Mutating a minibinder against an Asgard Roadblock/LAMTOR2 protein

The target is a Roadblock/LAMTOR2 domain-containing protein from the Asgard archaea, possibly a single domain of it: MSKISIIPLKEKKLLIDPNIGGQITLSESVDTQFKKECNVLHALNPGVESVIVIEPSGLLVLKWSSGEVDSEFTSSYVREFLSLIKMTTNHYALGDPVGVMLEGKNGFFLVFNTEDKNSIIILIKEETSRSTLRYRLMKDFAGRVEKLLSEF

The starting design is an 89-residue minibinder: SKELKVELGDEAFEFLAAPVEDEDTGEQYLVANVFIYDKDKEGDVDQGFAVKVVVDKNGDINIFIDEDQTLTEDQLQAILDAVEELVNQ

The site includes a target strand running from Ile4 to Leu9, which pairs backbone to backbone with the binder's fifth strand. The binder's sheet also lies against two helical stretches of the target, one carrying Glu37, Val40 and Leu44, the other Leu133, Arg136, Leu137 and Asp140. A binder loop around residues 45 to 48 reaches Tyr135, Arg136 and Lys139 on the latter. All structures and binding effects here are computed, and none is measured. Each variant is made from the best design so far and compared with it, and every mutation is in the binder.

The first variant is Phe35Met, in the third strand, where the phenylalanine rests against the target's Arg136. It is predicted to bind worse. Methionine still reaches Arg136, but elsewhere the salt bridge from binder Lys52 to target Glu37 disappears. A flat ring may support the long arginine side chain better than a flexible methionine does.

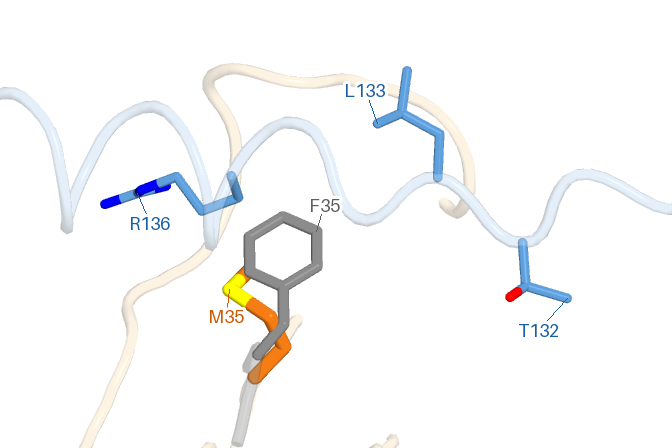
Phe35Met beside target Thr132, Leu133 and Arg136, with the old side chain in gray, the new one in orange and the target's residues in blue. Each close-up shows one of several predicted models, with close polar atoms joined by dashes; the text goes by what most predictions agree on, which may be fewer bonds.

Phe35Tyr adds a hydroxyl to that same ring and comes with Ile63Leu in the fifth strand, where the isoleucine touches target Ile6 and its backbone pairs with Ser5 and Ile7. The pair is computed to be favorable, and both mutations are carried forward. Tyr35 lies against the target's Thr132 and Leu133, while Leu63 keeps the isoleucine's contacts. Binder Phe64 gains a contact with target Gly22, though the salt bridges from binder Lys52 and Glu67 are lost. The contacts do not clearly explain the gain, and neither mutation can be credited alone.

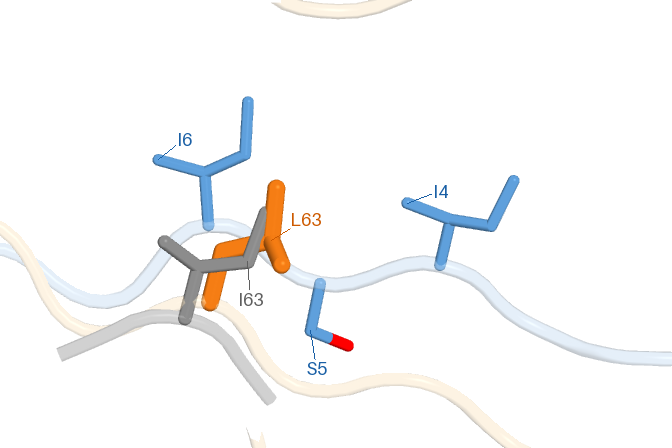
Ile63Leu beside target Ile4, Ser5 and Ile6.

Glu3Lys reverses the charge of a first-strand residue that forms a salt bridge with the target's Arg134. The predicted effect is negative. Lys3 finds no lasting partner, and although binder Lys52 regains target Glu37, that does not compensate. A positive side chain is probably a poor neighbor for the arginine.

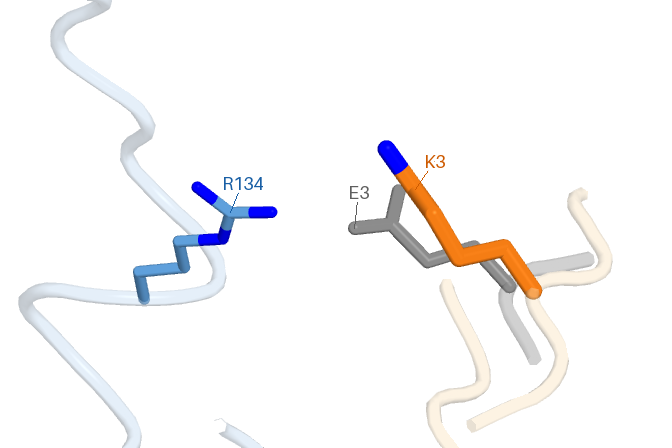
Glu3Lys with target Arg134.

Phe64Glu replaces a fifth-strand ring that sits among the target's Ile7, Leu9, Ile16 and Gly22. This variant comes out far behind in the prediction, with no reliable placement of the binder, so its contacts cannot be read. In this design the ring covers a nonpolar patch, and a carboxylate with no compensating partner would likely be costly there.

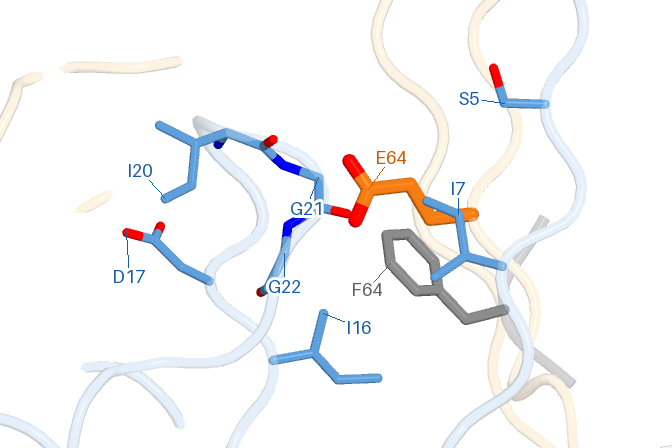
Phe64Glu, overlaid on the earlier design's pose, with target Ile7, Ile16, Gly22 and their neighbors.

In the binder's helix, Leu80 touches the target's Ile4. Changing it, in Leu80Arg, is predicted to be very damaging, and the complex again has no trustworthy arrangement. The leucine probably provides a close nonpolar fit beside the paired strands, which a long, charged arginine cannot reproduce.

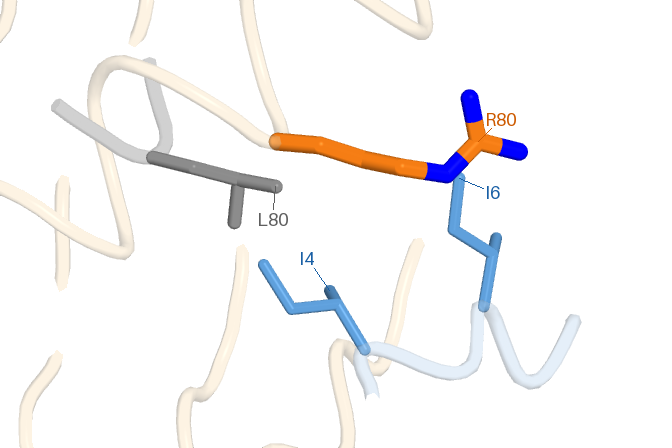
Leu80Arg near target Ile4 and Ile6.

Gly48Asp puts an acidic side chain on a loop residue that only grazes the target's Arg136. It is computed to be strongly unfavorable. Asp48 does form a salt bridge with Arg136, but binder Val45 loses its backbone hydrogen bond to that arginine and its contact with Tyr135, and binder Tyr35 leaves target Thr132. The loop may need glycine's small size or backbone freedom, so an attractive charge pair can cost more than it brings.

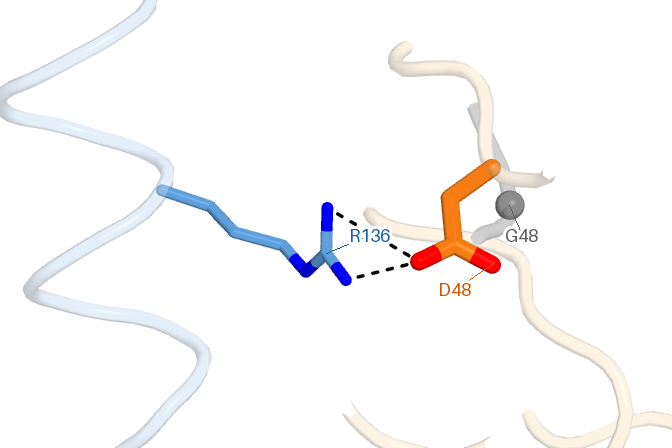
Gly48Asp with target Arg136.

Asp22, in the binder's second strand, touches and hydrogen-bonds to the target's Asn19. The variant Asp22Gln is predicted to bind much worse and yields no dependable pose. Glutamine can also form hydrogen bonds, but it is longer and neutral, which suggests that the reach or the charge of aspartate matters here.

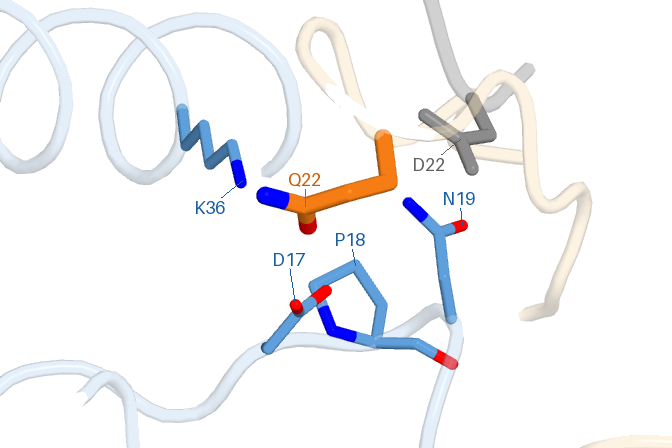
Asp22Gln, overlaid on the earlier design's pose, with target Asp17, Pro18, Asn19 and Lys36.

Glu3Ile, Asn33Gln and Lys52Arg are tried together. Beforehand, Glu3 pairs with the target's Arg134, Asn33 in the third strand touches Leu137, and Lys52 in the fourth touches Ile16. The combination comes out ahead in the prediction and becomes the best design so far. Ile3 now sits against target Leu133, and Gln33 hydrogen-bonds to Asp140. Arg52 forms a salt bridge with target Glu37 and touches Leu15 and Arg144, despite sharing the latter's charge. Binder Tyr37 and Asp44 also pick up contacts with target Arg136. Added nonpolar contact and longer polar reach plausibly help, though the shares cannot be separated. The salt bridge at position 3 is evidently dispensable in this combination.

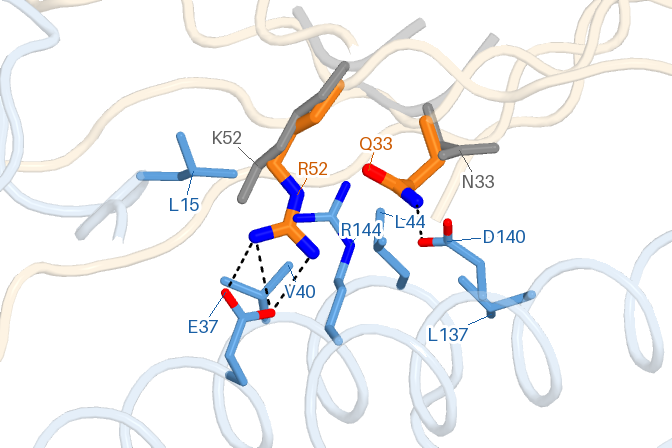
Lys52Arg and Asn33Gln among target Leu15, Glu37, Leu137, Asp140 and Arg144.

The next variant combines Thr25Leu, Val45Gln and Leu80Trp. Thr25 is a loop residue with no stable target contact, Val45 lies against the target's Tyr135 and Arg136 and makes a backbone hydrogen bond to the latter, and Leu80 touches Ile4. The predicted effect is strongly negative, and the binder shifts on the target. Leu25 finds no partner, Gln45 retains only Tyr135, and Trp80 meets Lys12 instead of Ile4. Binder Gly59 also loses its backbone bond to target Ser2. Excess bulk at 80 and polarity at 45 are both plausible causes.

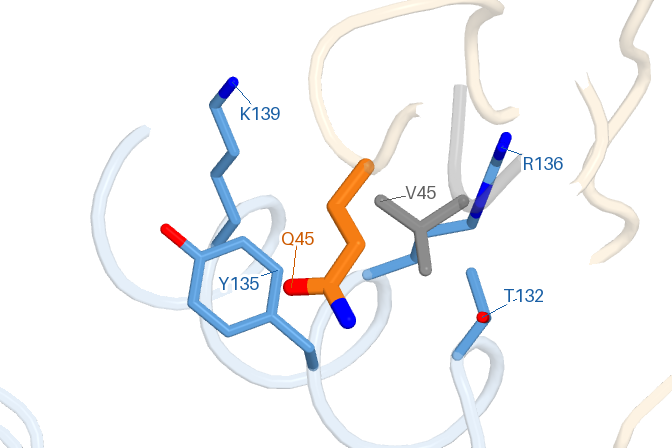
Val45Gln with target Thr132, Tyr135, Arg136 and Lys139.

Glu42Met and Val45Leu both fall in the loop facing the target's Arg136. Glu42 only brushes Thr132 and Arg136, while Val45 holds Tyr135 and Arg136 as before. The variant is predicted to bind worse. Met42 makes no persistent contact, and Leu45 keeps Tyr135 and the backbone bond but trades its packing against Arg136 for Thr132. Either losing an acid near the arginine or changing the shape at 45 could account for the decline.

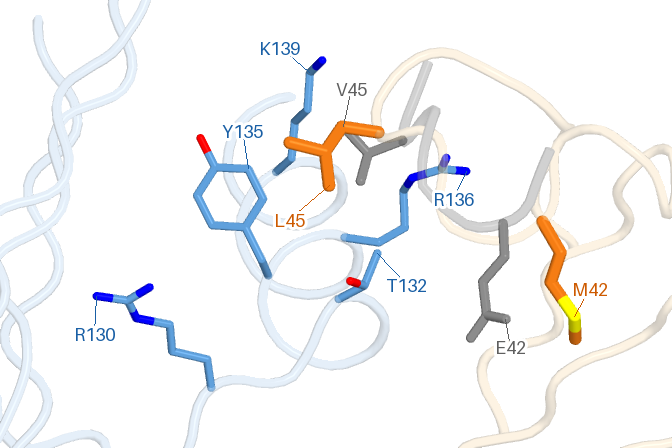
Val45Leu and Glu42Met near target Thr132, Tyr135 and Arg136.

Leu63Val shortens the fifth-strand side chain that touches the target's Ile6. It is predicted to be tolerated, with no clear gain, so leucine stays. Valine keeps the Ile6 contact and the backbone pairing with Ser5 and Ile7. That pairing probably matters more than the exact shape of the aliphatic side chain.

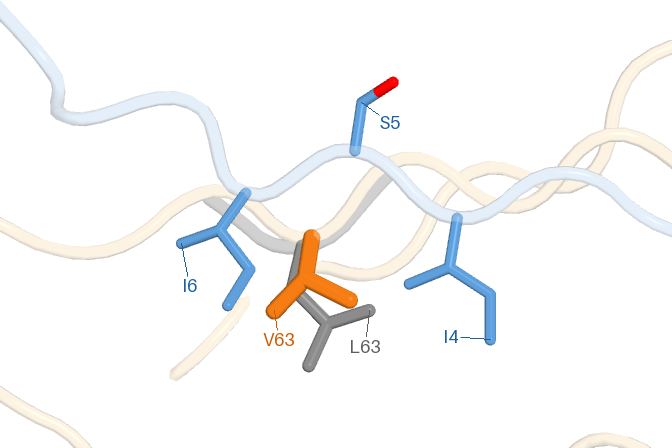
Leu63Val beside target Ile4, Ser5 and Ile6.

Tyr35Phe removes the hydroxyl from a ring that now lies against the target's Leu133, Arg136, Leu137 and Asp140. This return to the starting residue is predicted to be advantageous and is carried forward. Phenylalanine touches the same residues. Binder Leu16, Val20 and Gln33 gain contacts with target Leu133, Val40 and Leu137 respectively, while binder Val45 loses its backbone bond to Arg136. The hydroxyl may be unhelpful in this partly nonpolar setting. The result also cautions against crediting tyrosine for the earlier gain, although its surroundings have changed since.

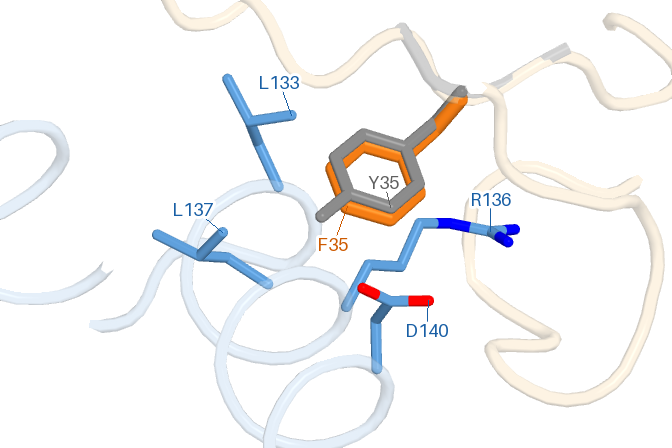
Tyr35Phe with target Leu133, Arg136, Leu137 and Asp140.

Asp44Ser alters a loop residue whose hydrogen bond to the target's Arg136 is a backbone one. It comes out far behind in the prediction. Ser44 has no steady partner, the binder moves, and its Ser1 and Ile3 let go of target Leu44 and Leu133. Serine has the same backbone atoms, so the aspartate side chain may act indirectly, by shaping the loop or supplying negative charge near a basic surface.

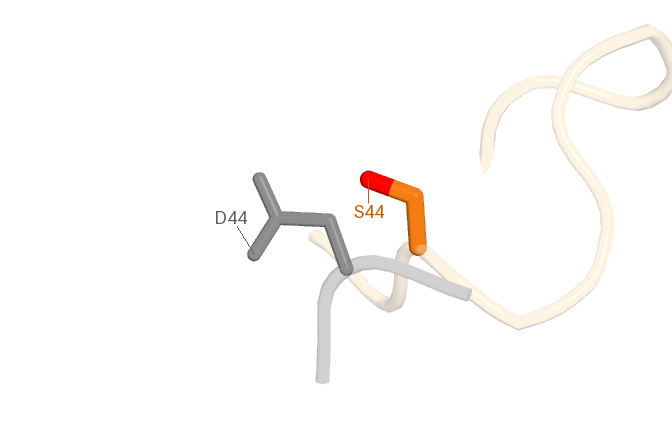
Asp44Ser, with no target residue near enough to be drawn.

Leu63Ile restores the starting residue at the position that touches target Ile6 and pairs with Ser5 and Ile7. The prediction is essentially unchanged, and leucine is retained. Isoleucine makes the same contacts, though binder Gln33 loses a hydrogen bond to target Arg144. With valine also accepted, this position seems indifferent among these aliphatic residues, leaving the earlier gain from Phe35Tyr with Ile63Leu without a clear source.

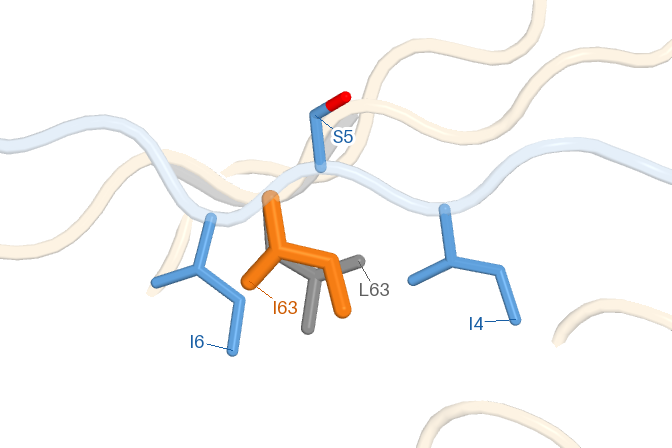
Leu63Ile beside target Ile4, Ser5 and Ile6.

Asp46Ala removes the loop carboxylate that forms a salt bridge with the target's Lys139. The change is computed to be highly unfavorable. Ala46 makes no lasting contact, the pose changes, and binder Ile3 and Leu16 both come away from target Leu133. The salt bridge probably anchors the loop and helps position the sheet as well.

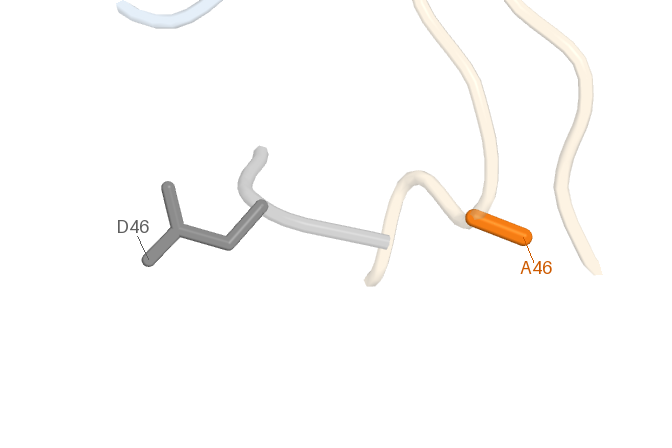
Asp46Ala, with the earlier binder overlaid on this variant's pose and no target residue near enough to be drawn.

Phe35Glu, Gly43Lys and Val45Gln come as a set. Phe35 covers the target's Leu133, Arg136, Leu137 and Asp140, Gly43 skims Thr132, and Val45 rests on Tyr135 and Arg136. This variant is predicted to bind far worse. Glu35 keeps only Arg136, Lys43 and Gln45 have no stable partners, and binder Ile3, Glu14 and Leu16 all lose target Leu133. Stripping nonpolar cover from this helix is a likely cause, though no single mutation can be blamed.

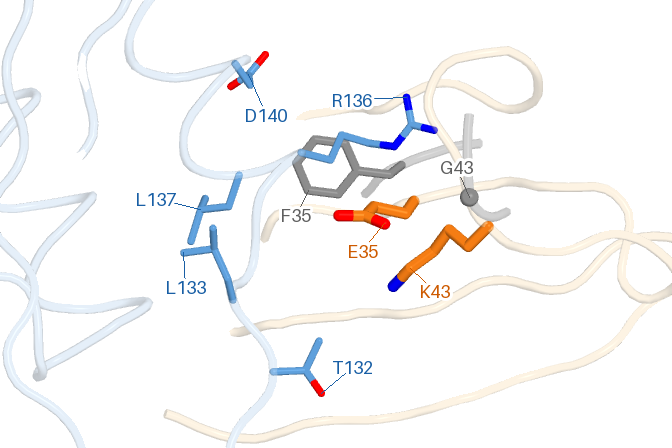
Phe35Glu and Gly43Lys with target Thr132, Leu133, Arg136, Leu137 and Asp140.

Another variant joins Ala50Pro, Leu63Ile and Phe64Glu. Ala50, in the fourth strand, is in marginal contact with the target's Asp140, Leu63 touches Ile6, and Phe64 now lies on Ile7 and Leu9. The predicted effect is neutral, and the mutations are not kept. Pro50 settles against Asp140, Ile63 preserves the strand pairing, and Glu64 forms salt bridges with target Lys12 and Arg144. These may offset the lost ring. Since Phe64Glu alone was predicted to be very damaging in an earlier design, its acceptance seems to depend on the accompanying or intervening mutations.

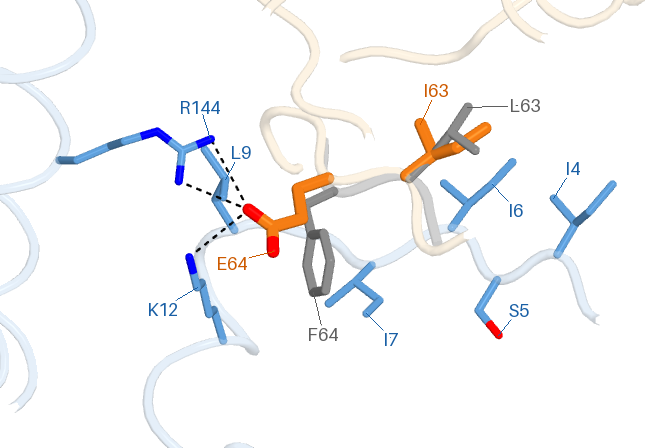
Leu63Ile and Phe64Glu with target Ile6, Ile7, Leu9, Lys12 and Arg144.

Val31Lys, Asn58Ser and Asp66Leu are made together. Val31, in the third strand, touches the target's Val40, loop residue Asn58 has no regular partner, and Asp66, in the fifth strand, forms a salt bridge with Lys147. The set is predicted to be severely damaging, and the binder cannot be placed with confidence. Putting a charge against a valine and removing the partner of a lysine could each be responsible, and the variant does not distinguish them.

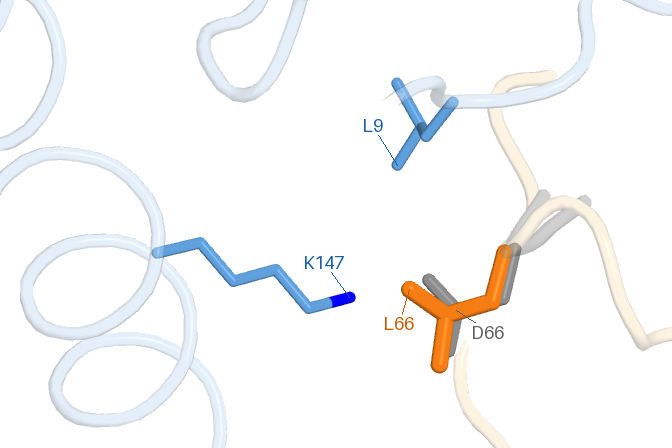
Asp66Leu, overlaid on the earlier design's pose, with target Leu9 and Lys147.

The best design overall is the one produced by Tyr35Phe. It differs from the start by Glu3Ile, Asn33Gln, Lys52Arg and Ile63Leu, has a confidently modelled interface, and is predicted to bind far better than the starting design.

Its sequence is: SKILKVELGDEAFEFLAAPVEDEDTGEQYLVAQVFIYDKDKEGDVDQGFAVRVVVDKNGDINLFIDEDQTLTEDQLQAILDAVEELVNQ

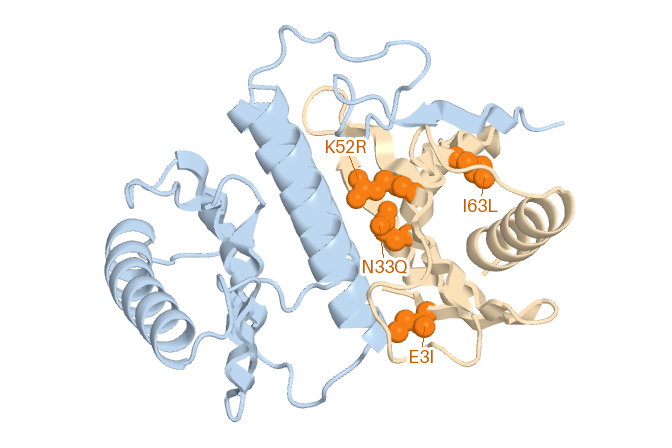
The whole final complex, with the target in pale blue, the binder in pale orange and the side chains that differ from the start as orange spheres.

Against this target, the predictions favor a binder whose residues 61, 63 and 65 pair their backbones with the target from Lys3 to Leu9. Leucine, isoleucine or valine suits position 63, and leucine suits 80, against target Ile4. Phenylalanine is the safer choice at 64, where glutamate is tolerated only in a design that gives it basic partners.

Over the target's helices, the predictions favor nonpolar cover, with Phe35 and Leu16 on target Leu133 and Leu137, and Val31 on target Val40. Ile3, Gln33 and Arg52 are favored as a group, reaching target Leu133, Asp140 and Glu37 respectively. The loop facing target Arg136 and Lys139 does best with Asp44, Val45, Asp46 and Gly48. Asp22 is preferred beside target Asn19, and Asp66 is worth keeping opposite target Lys147, though it is never tested alone.

The changes to avoid, by these predictions, are a lysine at 3, a nonaromatic residue at 35, a large or charged residue at 80, an aspartate at 48, and loss of the aspartates at 22, 44 or 46. A new salt bridge is no assurance of better predicted binding if it disturbs the contacts around it.